# A nanobody against the helix and sheet of ribosome-binding factor A

This site on ribosome-binding factor A from Rhodospirillales poses a mixed chemical problem. A helical stretch exposes aromatic and methionine side chains beside polar strands and charged loops, so a nanobody has to cover greasy surface without burying unpaired polar groups.

Target: MKTQAAGPSQRQLRVAEEVRHALSSVFLRGEFRDPVLVGARITVTEVRASPDLKHMTAFVSGLGRDVPPEQFAALKRAGAFFRTEVAKAVKLRVAPDIHFQADTALEYAMKMNEVFARPEVARDIAPVVKTED

Starting nanobody: QVQLQESGGGLVQAGGSLRLSCAASGNITSSYILGWYRQAPGKEREFVAGIKGGITDYADSVKGRFTISRDNAKNTVYLQMNSLKPEDTAVYYCAAFDQDIWFFYWGQGTQVTVSS

In silico complex, binder last:
Amino acid sequence: MKTQAAGPSQRQLRVAEEVRHALSSVFLRGEFRDPVLVGARITVTEVRASPDLKHMTAFVSGLGRDVPPEQFAALKRAGAFFRTEVAKAVKLRVAPDIHFQADTALEYAMKMNEVFARPEVARDIAPVVKTED
Amino acid sequence: QVQLQESGGGLVQAGGSLRLSCAASGNITSSYILGWYRQAPGKEREFVAGIKGGITDYADSVKGRFTISRDNAKNTVYLQMNSLKPEDTAVYYCAAFDQDIWFFYWGQGTQVTVSS
């Protein structure tokens, strides 16, 4: 049986943390054109990078824990802006697409990924999920 | 963009059976895990069953009673629920999880009510 990496590579983890930092700075500054986002209190709890580093999913919470649907819609509309801001802060070969999801989904995601990513204990030896340098 | 629509919920007596369906639209690739979660009033949403590439898994509370299956041609996931108990009463949500980008898509949910 081929060994499949269950978890992210060290490069995915490092890049994801750099992106989390960049996105957190953007939200702290609060300099959005969309008035829906100007008044929003959005916290980036975690970022997960795809194996090819072309996609970053930011798990977010808001004031009182939940981010309203209209704020998620505004985040999606501002995708090009977030892509640009991340590209300024994190040097990557290709600027990644930024996706936003409620941080309550993180626990569901970890559970799903754990169940269907076996055997994860050998993830650093021979990953089937292709990890780029 | 993935969209999910559940159907097949309803009222059933304990010991009975129901079959839930989830029609998926959009680009569902081999990186996706499809599954079912449920949420009873006042409780957290919990995992029920999942399927990826013929591999299935179940919550302990439903093992042996529930069966998940997928019809790839119809892009549809099923949950066969047998030997239903009142504690199975919940809103059942179809879920699609893209493992490559770590993103969940959810359906609107379908109510299952099991009377004693």
């Amino acid at each position: 049986m081929k060994t499949q990496a269950a978890g992210p590579s060290q490069r995915q983890l490092r890049v994801a943390e750099e992106v989390r930092h960049a996105l957190s700075s953007v939200f702290l500054r609060g300099e959005f054109r969309d008035p829906v986002l100007v008044g929003a209190r959005i916290t980036v709890t975690e970022v997960r990078a795809s194996p090819d580093l072309k996609h970053m999913t930011a798990f977010v919470s808001g004031l009182g824990r939940d981010v309203p649907p209209e704020q998620f819609a505004a985040l999606k509309r501002a995708g090009a802006f977030f892509r640009t801001e991340v590209a300024k802060a994190v040097k990557l070969r290709v600027a990644p697409d930024i996706h936003f999801q409620a941080d309550t989904a993180l626990e569901y995601a970890m559970k799903m990924n754990e169940v269907f990513a076996r055997p994860e204990v050998a993830r650093d030896i021979a990953p089937v999920v292709k990890t780029e340098d | 963009q993935v969209q999910l629509q559940e159907s097949g919920g309803g009222l059933v007596q304990a010991g009975g059976s129901l079959r839930l369906s989830c029609a998926a639209s959009g680009n569902i690739t081999s990186s996706y895990i499809l599954g079912w979660y449920r949420q009873a009033p006042g409780k957290e949403r919990e995992f029920v069953a999942g399927i990826k590439g013929g591999i299935t898994d179940y919550a302990d509370s439903v093992k042996g009673r529930f069966t998940i299956s997928r019809d790839n041609a119809k892009n549809t996931v099923y949950l066969q629920m047998n030997s239903l108990k009142p504690e199975d009463t919940a809103v059942y949500y179809c879920a699609a999880f893209d493992q490559d980008i770590w993103f969940f898509y959810w359906g609107q949910g379908t109510q299952v009510t099991v009377s004693s």

All structures were computed, and binding effects were predicted from those models rather than measured. Numbering is sequential along each chain, not by an antibody scheme. Every swap was made in the nanobody, on the best design so far.

## CDR3 and CDR1

Round 1 tested D98Y+D100E+W102F in CDR3. D98 had no steady partner, D100 grazed target S50 and P51, and W102 lay against target R48, F59, A109, M110 and N113. No real change in affinity was expected, and the starting design stayed. Y98 reached target H55, E100 rested on S50 and P51, and F102 kept the tryptophan's partners. Binder F104 lost target M112, so gains and losses may have cancelled.

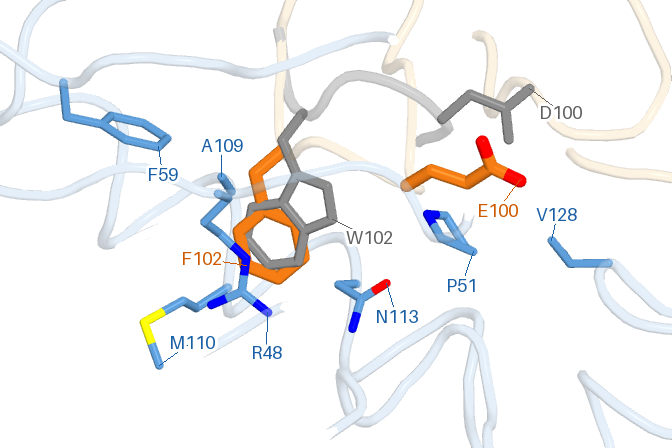
W102F and D100E near target R48, P51, F59 and M110, with old side chains gray, new ones orange and target residues blue. These views use one predicted model apiece and draw its polar contacts as dashes; only those that persist from model to model count as bonds in the text.

Round 2 made L34P in CDR1, where leucine only brushed target M112. The variant was expected to be a stronger binder and was carried forward. Proline made no steady contact, but binder D57 gained a salt bridge to target K111, and binder W102 a backbone hydrogen bond to target Q101. The benefit was probably indirect, perhaps through the seating of nearby loops.

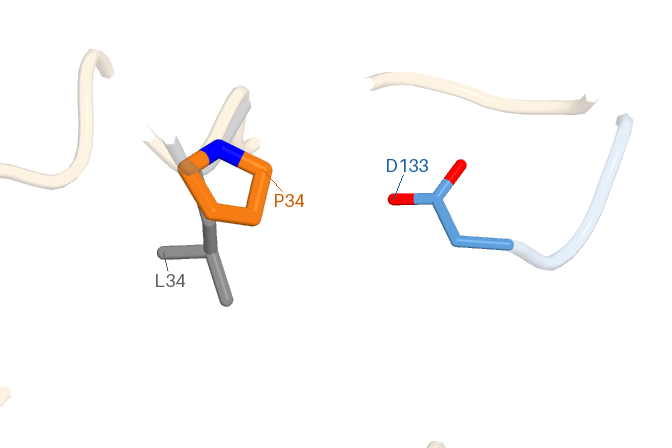
L34P, shown with target D133.

In round 3, F97W enlarged a CDR3 ring that sat on target A109, M112 and N113. The swap was expected to reduce affinity and was dropped. Tryptophan lost N113, and binder Q99 lost its hydrogen bonds to target N113 and the F116 backbone. The larger ring probably fitted poorly against the helix.

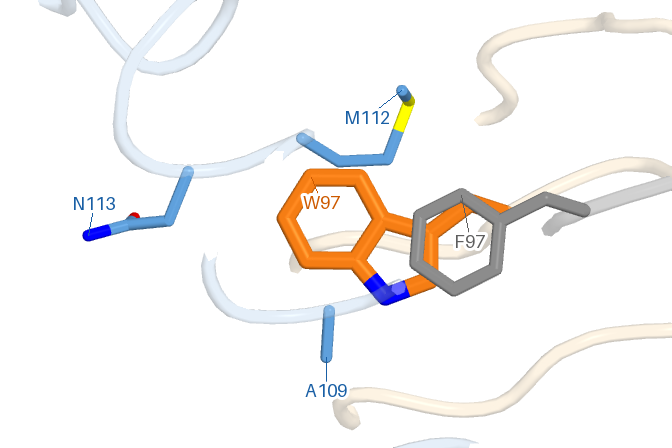
F97W beside target A109, M112 and N113.

## CDR2 and the helical face

Round 4 combined G50W+G53H+I101T. In CDR2, G50 skimmed target F116 and G53 had no regular partner; in CDR3, I101 contacted target H55 and H99 and hydrogen-bonded through its backbone to T57. A much weaker binder was expected, and the set was discarded. No reliable binding arrangement emerged. Bulky replacements for glycine may have disrupted CDR2, but no swap was tested alone.

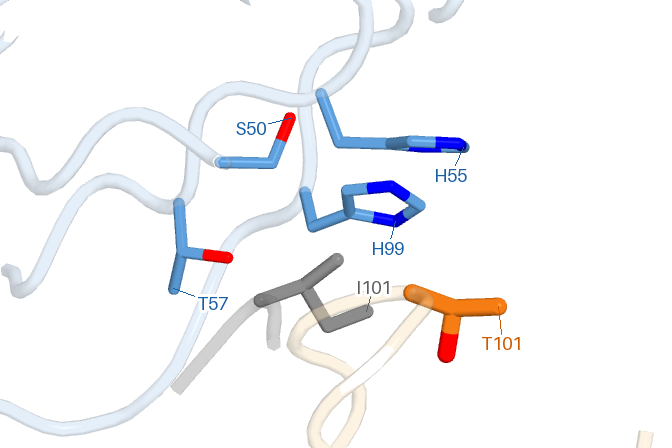
I101T, laid onto the earlier design's pose, near target S50, H55, T57 and H99.

Round 5 tried I55R at a CDR2 residue resting on target F116. Affinity was expected to stay about the same, so isoleucine remained. Arginine kept F116 and hydrogen-bonded to the target V115 backbone. However, binder K52 now lay near target R118, and repulsion between them may have offset the gain.

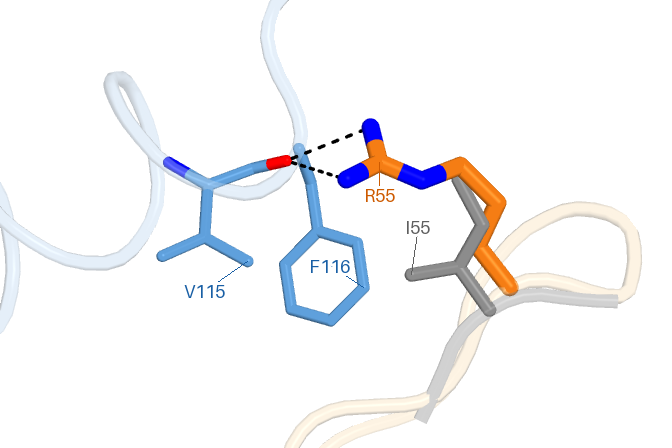
I55R beside target V115 and F116.

Round 6 introduced I33F+D57Y+F104L. I33 had covered target M112 and F116, D57 had contacted K111 and V115, and F104 had spanned Q101, A105, Y108 and A109. These swaps were expected to reduce affinity sharply and were not kept. The nanobody shifted: F33 lost M112, Y57 touched V115 and F116 without the salt bridge, and L104 retained only Y108 and its backbone bond to Q101. Thinner helix coverage and the lost charge pair could both have contributed.

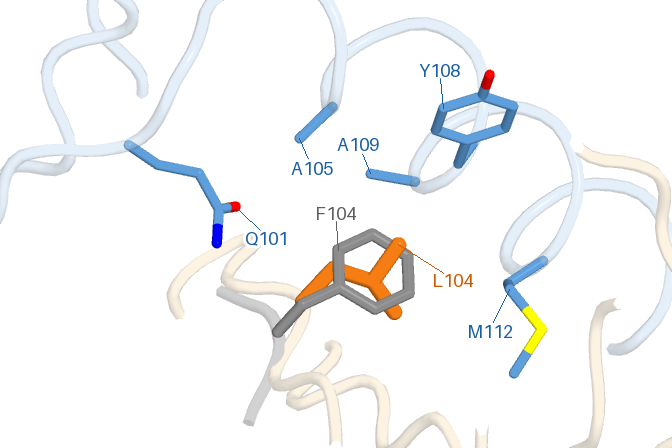
F104L among target Q101, A105, Y108, A109 and M112.

Round 7 made I33L+G53E+F104W, replacing the same helix-facing isoleucine and phenylalanine along with the non-contacting glycine. The result was expected to be a far weaker binder and was set aside. Its placement on the target was uncertain, leaving no dependable contacts to explain the loss.

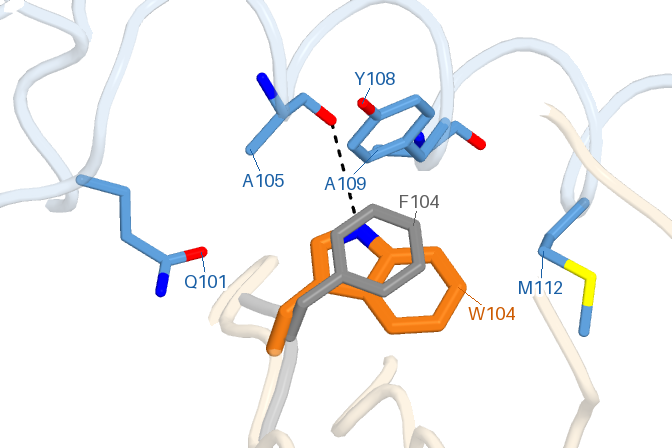
F104W with target Q101, A105, Y108, A109 and M112.

Round 8 tested G54S+I55V+W102F. G54 had no steady partner, I55 lay on target F116, and W102 bridged target R48 and F59 to the helix. Reduced affinity was expected, so the L34P design stayed. S54 remained unengaged and V55 kept F116. F102 kept its packing partners but lost the backbone bond to target Q101, while binder F104 lost target A105. Smaller side chains may have fitted less snugly, though W102F had also been in the neutral set of round 1.

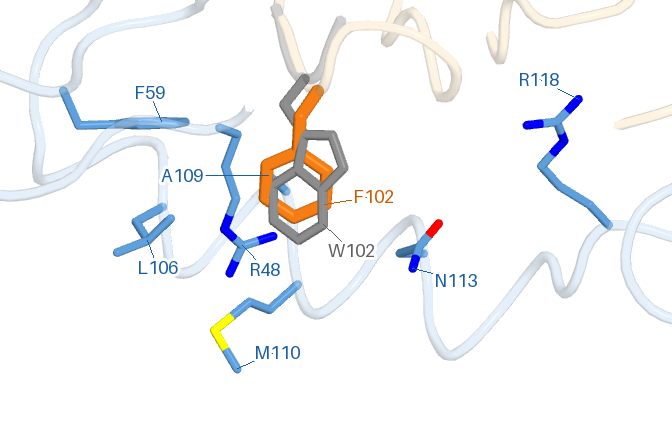
W102F among target R48, F59, L106, A109, M110 and N113.

## The target's loops

Round 9 brought P34E+D100Y+F103Y. P34 had no steady contact, D100 grazed target S50 and P51, and F103 lay on target H99 and Q101. The combination was expected to enhance affinity and became the best design so far. In a shifted pose, Y100 covered target S50, P51 and D52, hydrogen-bonding to the side chain and backbone of D52. Y103 kept the same partners, E34 brushed target M112, and binder D57 lost its bridge to target K111. The new loop contacts were a plausible source of the gain, although three swaps came together.

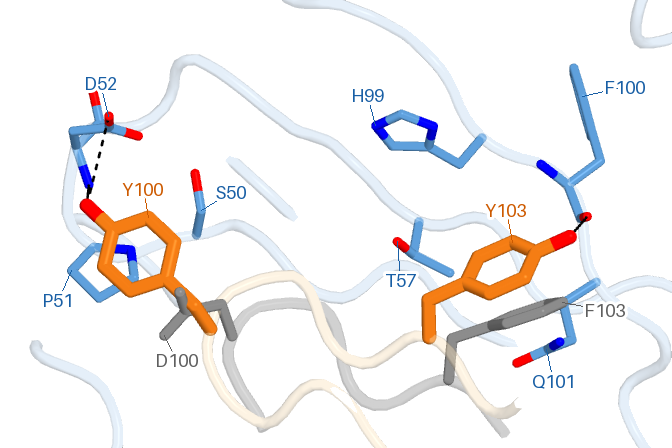
D100Y and F103Y near target S50, P51, D52, H99 and Q101, with the old binder laid onto the new pose.

Round 10 returned to I55R, with isoleucine still on target F116. Here a stronger binder was expected, and the swap was kept. Arginine hydrogen-bonded to the backbone of target V115, F116 and R118 and lay against F116 and E120, despite the nearby positive charge of R123. Carbonyls at a helix end suit arginine, and the shifted pose probably brought more of them within reach than in round 5.

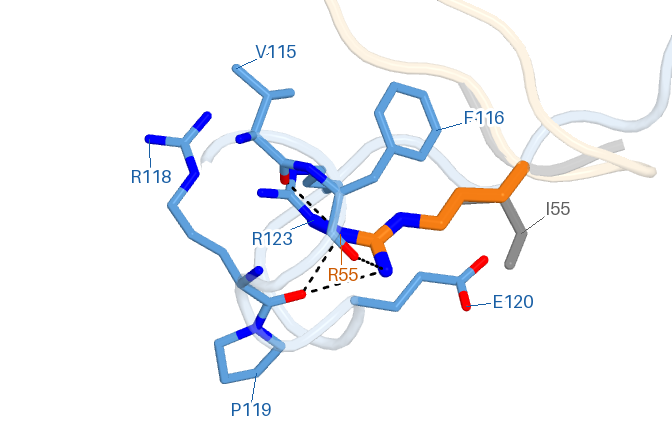
I55R near target V115, F116, R118, E120 and R123, with the old binder laid onto the new pose.

In round 11, Y100D removed the tyrosine from target S50, P51 and D52. This reversal was expected to reduce affinity, and tyrosine stayed. Aspartate touched only P51, being shorter and a poor partner for the acidic D52. This single swap supported a real contribution from Y100 in round 9.

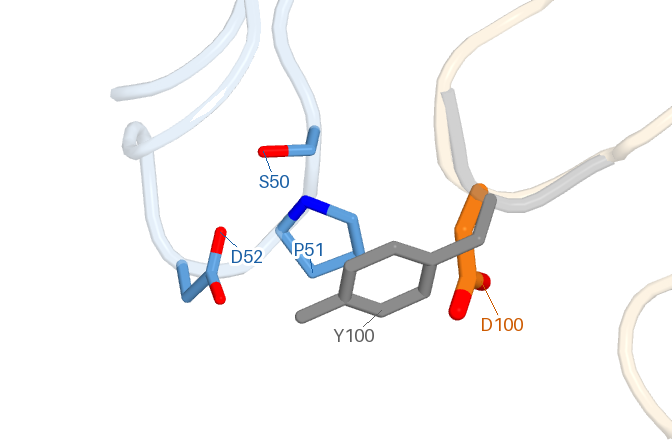
Y100D beside target S50, P51 and D52.

Round 12 combined Y100H+Y103L+F104H. Y100 had engaged the target's S50–D52 loop, Y103 its H99 and Q101, and F104 its Q101, Y108, A109 and M112. The variant was expected to be a much weaker binder and was dropped. L103 kept its partners, but H100 lost D52 and H104 lost M112. Histidine probably lacked the reach of tyrosine and the hydrophobicity of phenylalanine.

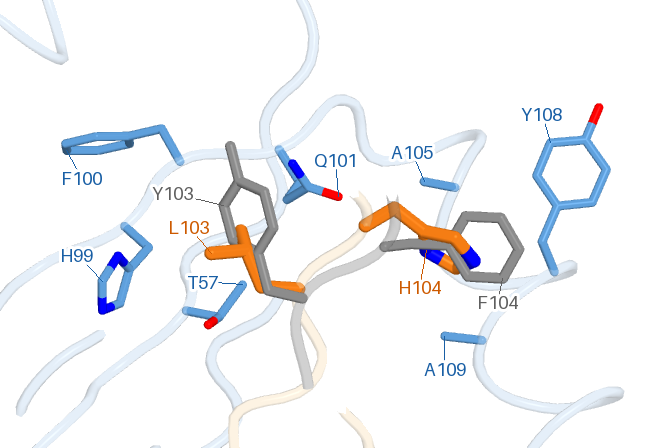
F104H and Y103L near target H99, Q101, Y108 and A109.

## The flanks of CDR2 and the helix contacts

Round 13 tested G35N+I51P+D57N. G35 and I51 lightly touched target M112 and F116, respectively; D57 lay on target V115 and F116 and now formed a salt bridge with R118. A large fall in affinity was expected, and the swaps were rejected. The pose moved, N35 still only brushed M112, and neither P51 nor N57 held a steady contact. Losing the charge at 57 and distorting CDR2 with proline were both possible causes.

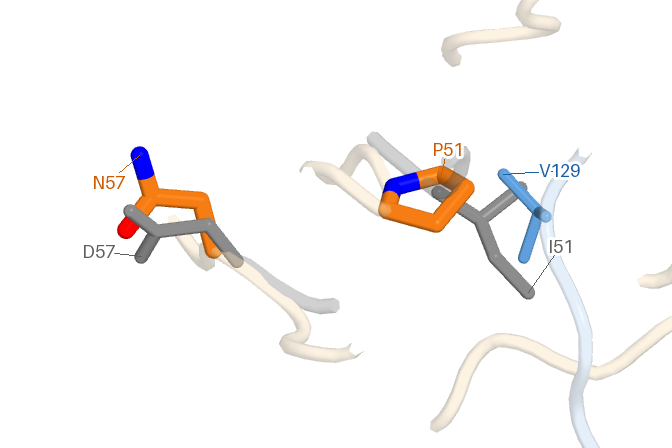
D57N and I51P with target V129, the old binder laid onto the new pose.

Round 14 made I51G alone, at the residue skimming target F116. A weaker binder was expected, so isoleucine was retained. Glycine still grazed F116, but binder R55 lost target E120 and its bonds to the V115 and R118 backbone. I51 probably supported the loop that presented R55.

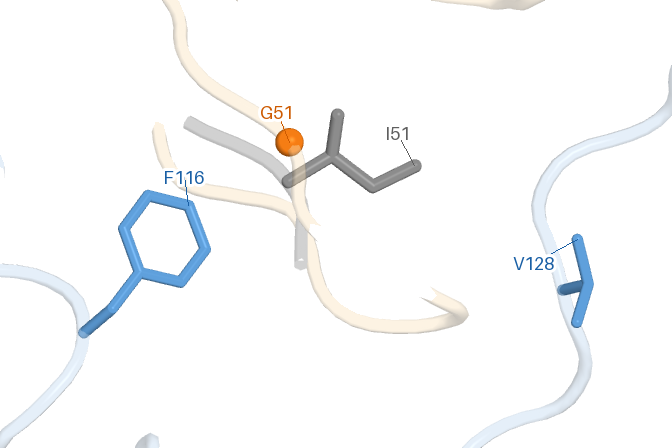
I51G with target F116 and V128.

Round 15 introduced D57N+Y100T+F104P, changing the partners of target R118, the S50–D52 loop and Y108. The set was expected to reduce affinity greatly and was not kept. No trustworthy pose was obtained. Removing a charge and two rings may have undermined several anchors at once, and proline cannot donate a backbone hydrogen bond.

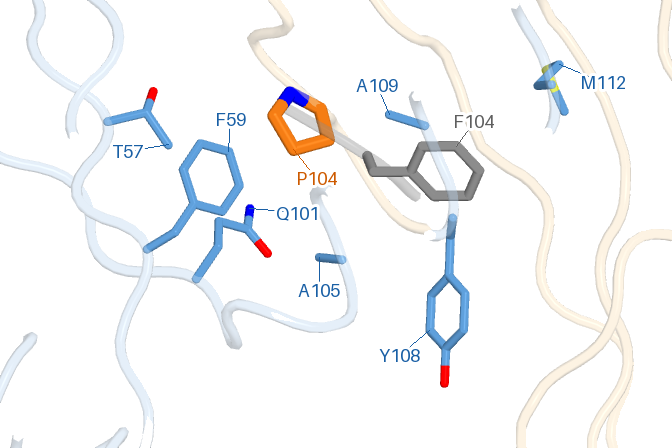
F104P with target Q101, A105, Y108, A109 and M112.

## What the target wants

The best design came from round 10 and differed from the start by L34E+I55R+D100Y+F103Y. Its interface was modelled with confidence, and it was expected to be a much stronger binder than the starting nanobody.

Final nanobody: QVQLQESGGGLVQAGGSLRLSCAASGNITSSYIEGWYRQAPGKEREFVAGIKGGRTDYADSVKGRFTISRDNAKNTVYLQMNSLKPEDTAVYYCAAFDQYIWYFYWGQGTQVTVSS

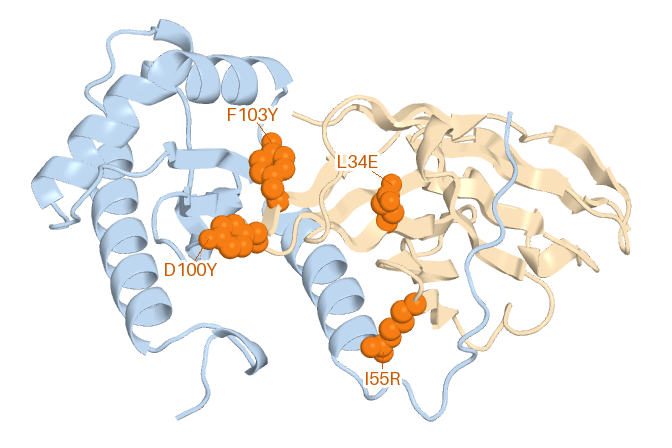
The final complex, with the target pale blue, the binder pale orange and side chains that differ from the start as orange spheres.

The predictions favored hydrophobic cover for target Y108, A109, M112 and F116, supplied by binder I33, F97, W102 and F104 with framework Y37 and W106. Binder I101 and F104 added backbone hydrogen bonds to target T57 and Q101. At the edges, the models preferred tyrosine at binder 100 for the target's D52 loop and, in the later pose, arginine at 55 for the backbone at the helix end, supported by I51. Binder D57 supplied an acidic partner for target R118.

The predictions argued against tryptophan at binder 97, aspartate at 100 and glycine at 51. Replacing F104, D57 or the CDR2 glycines always accompanied an expected loss of affinity, but only in combined swaps, so their individual importance remained uncertain.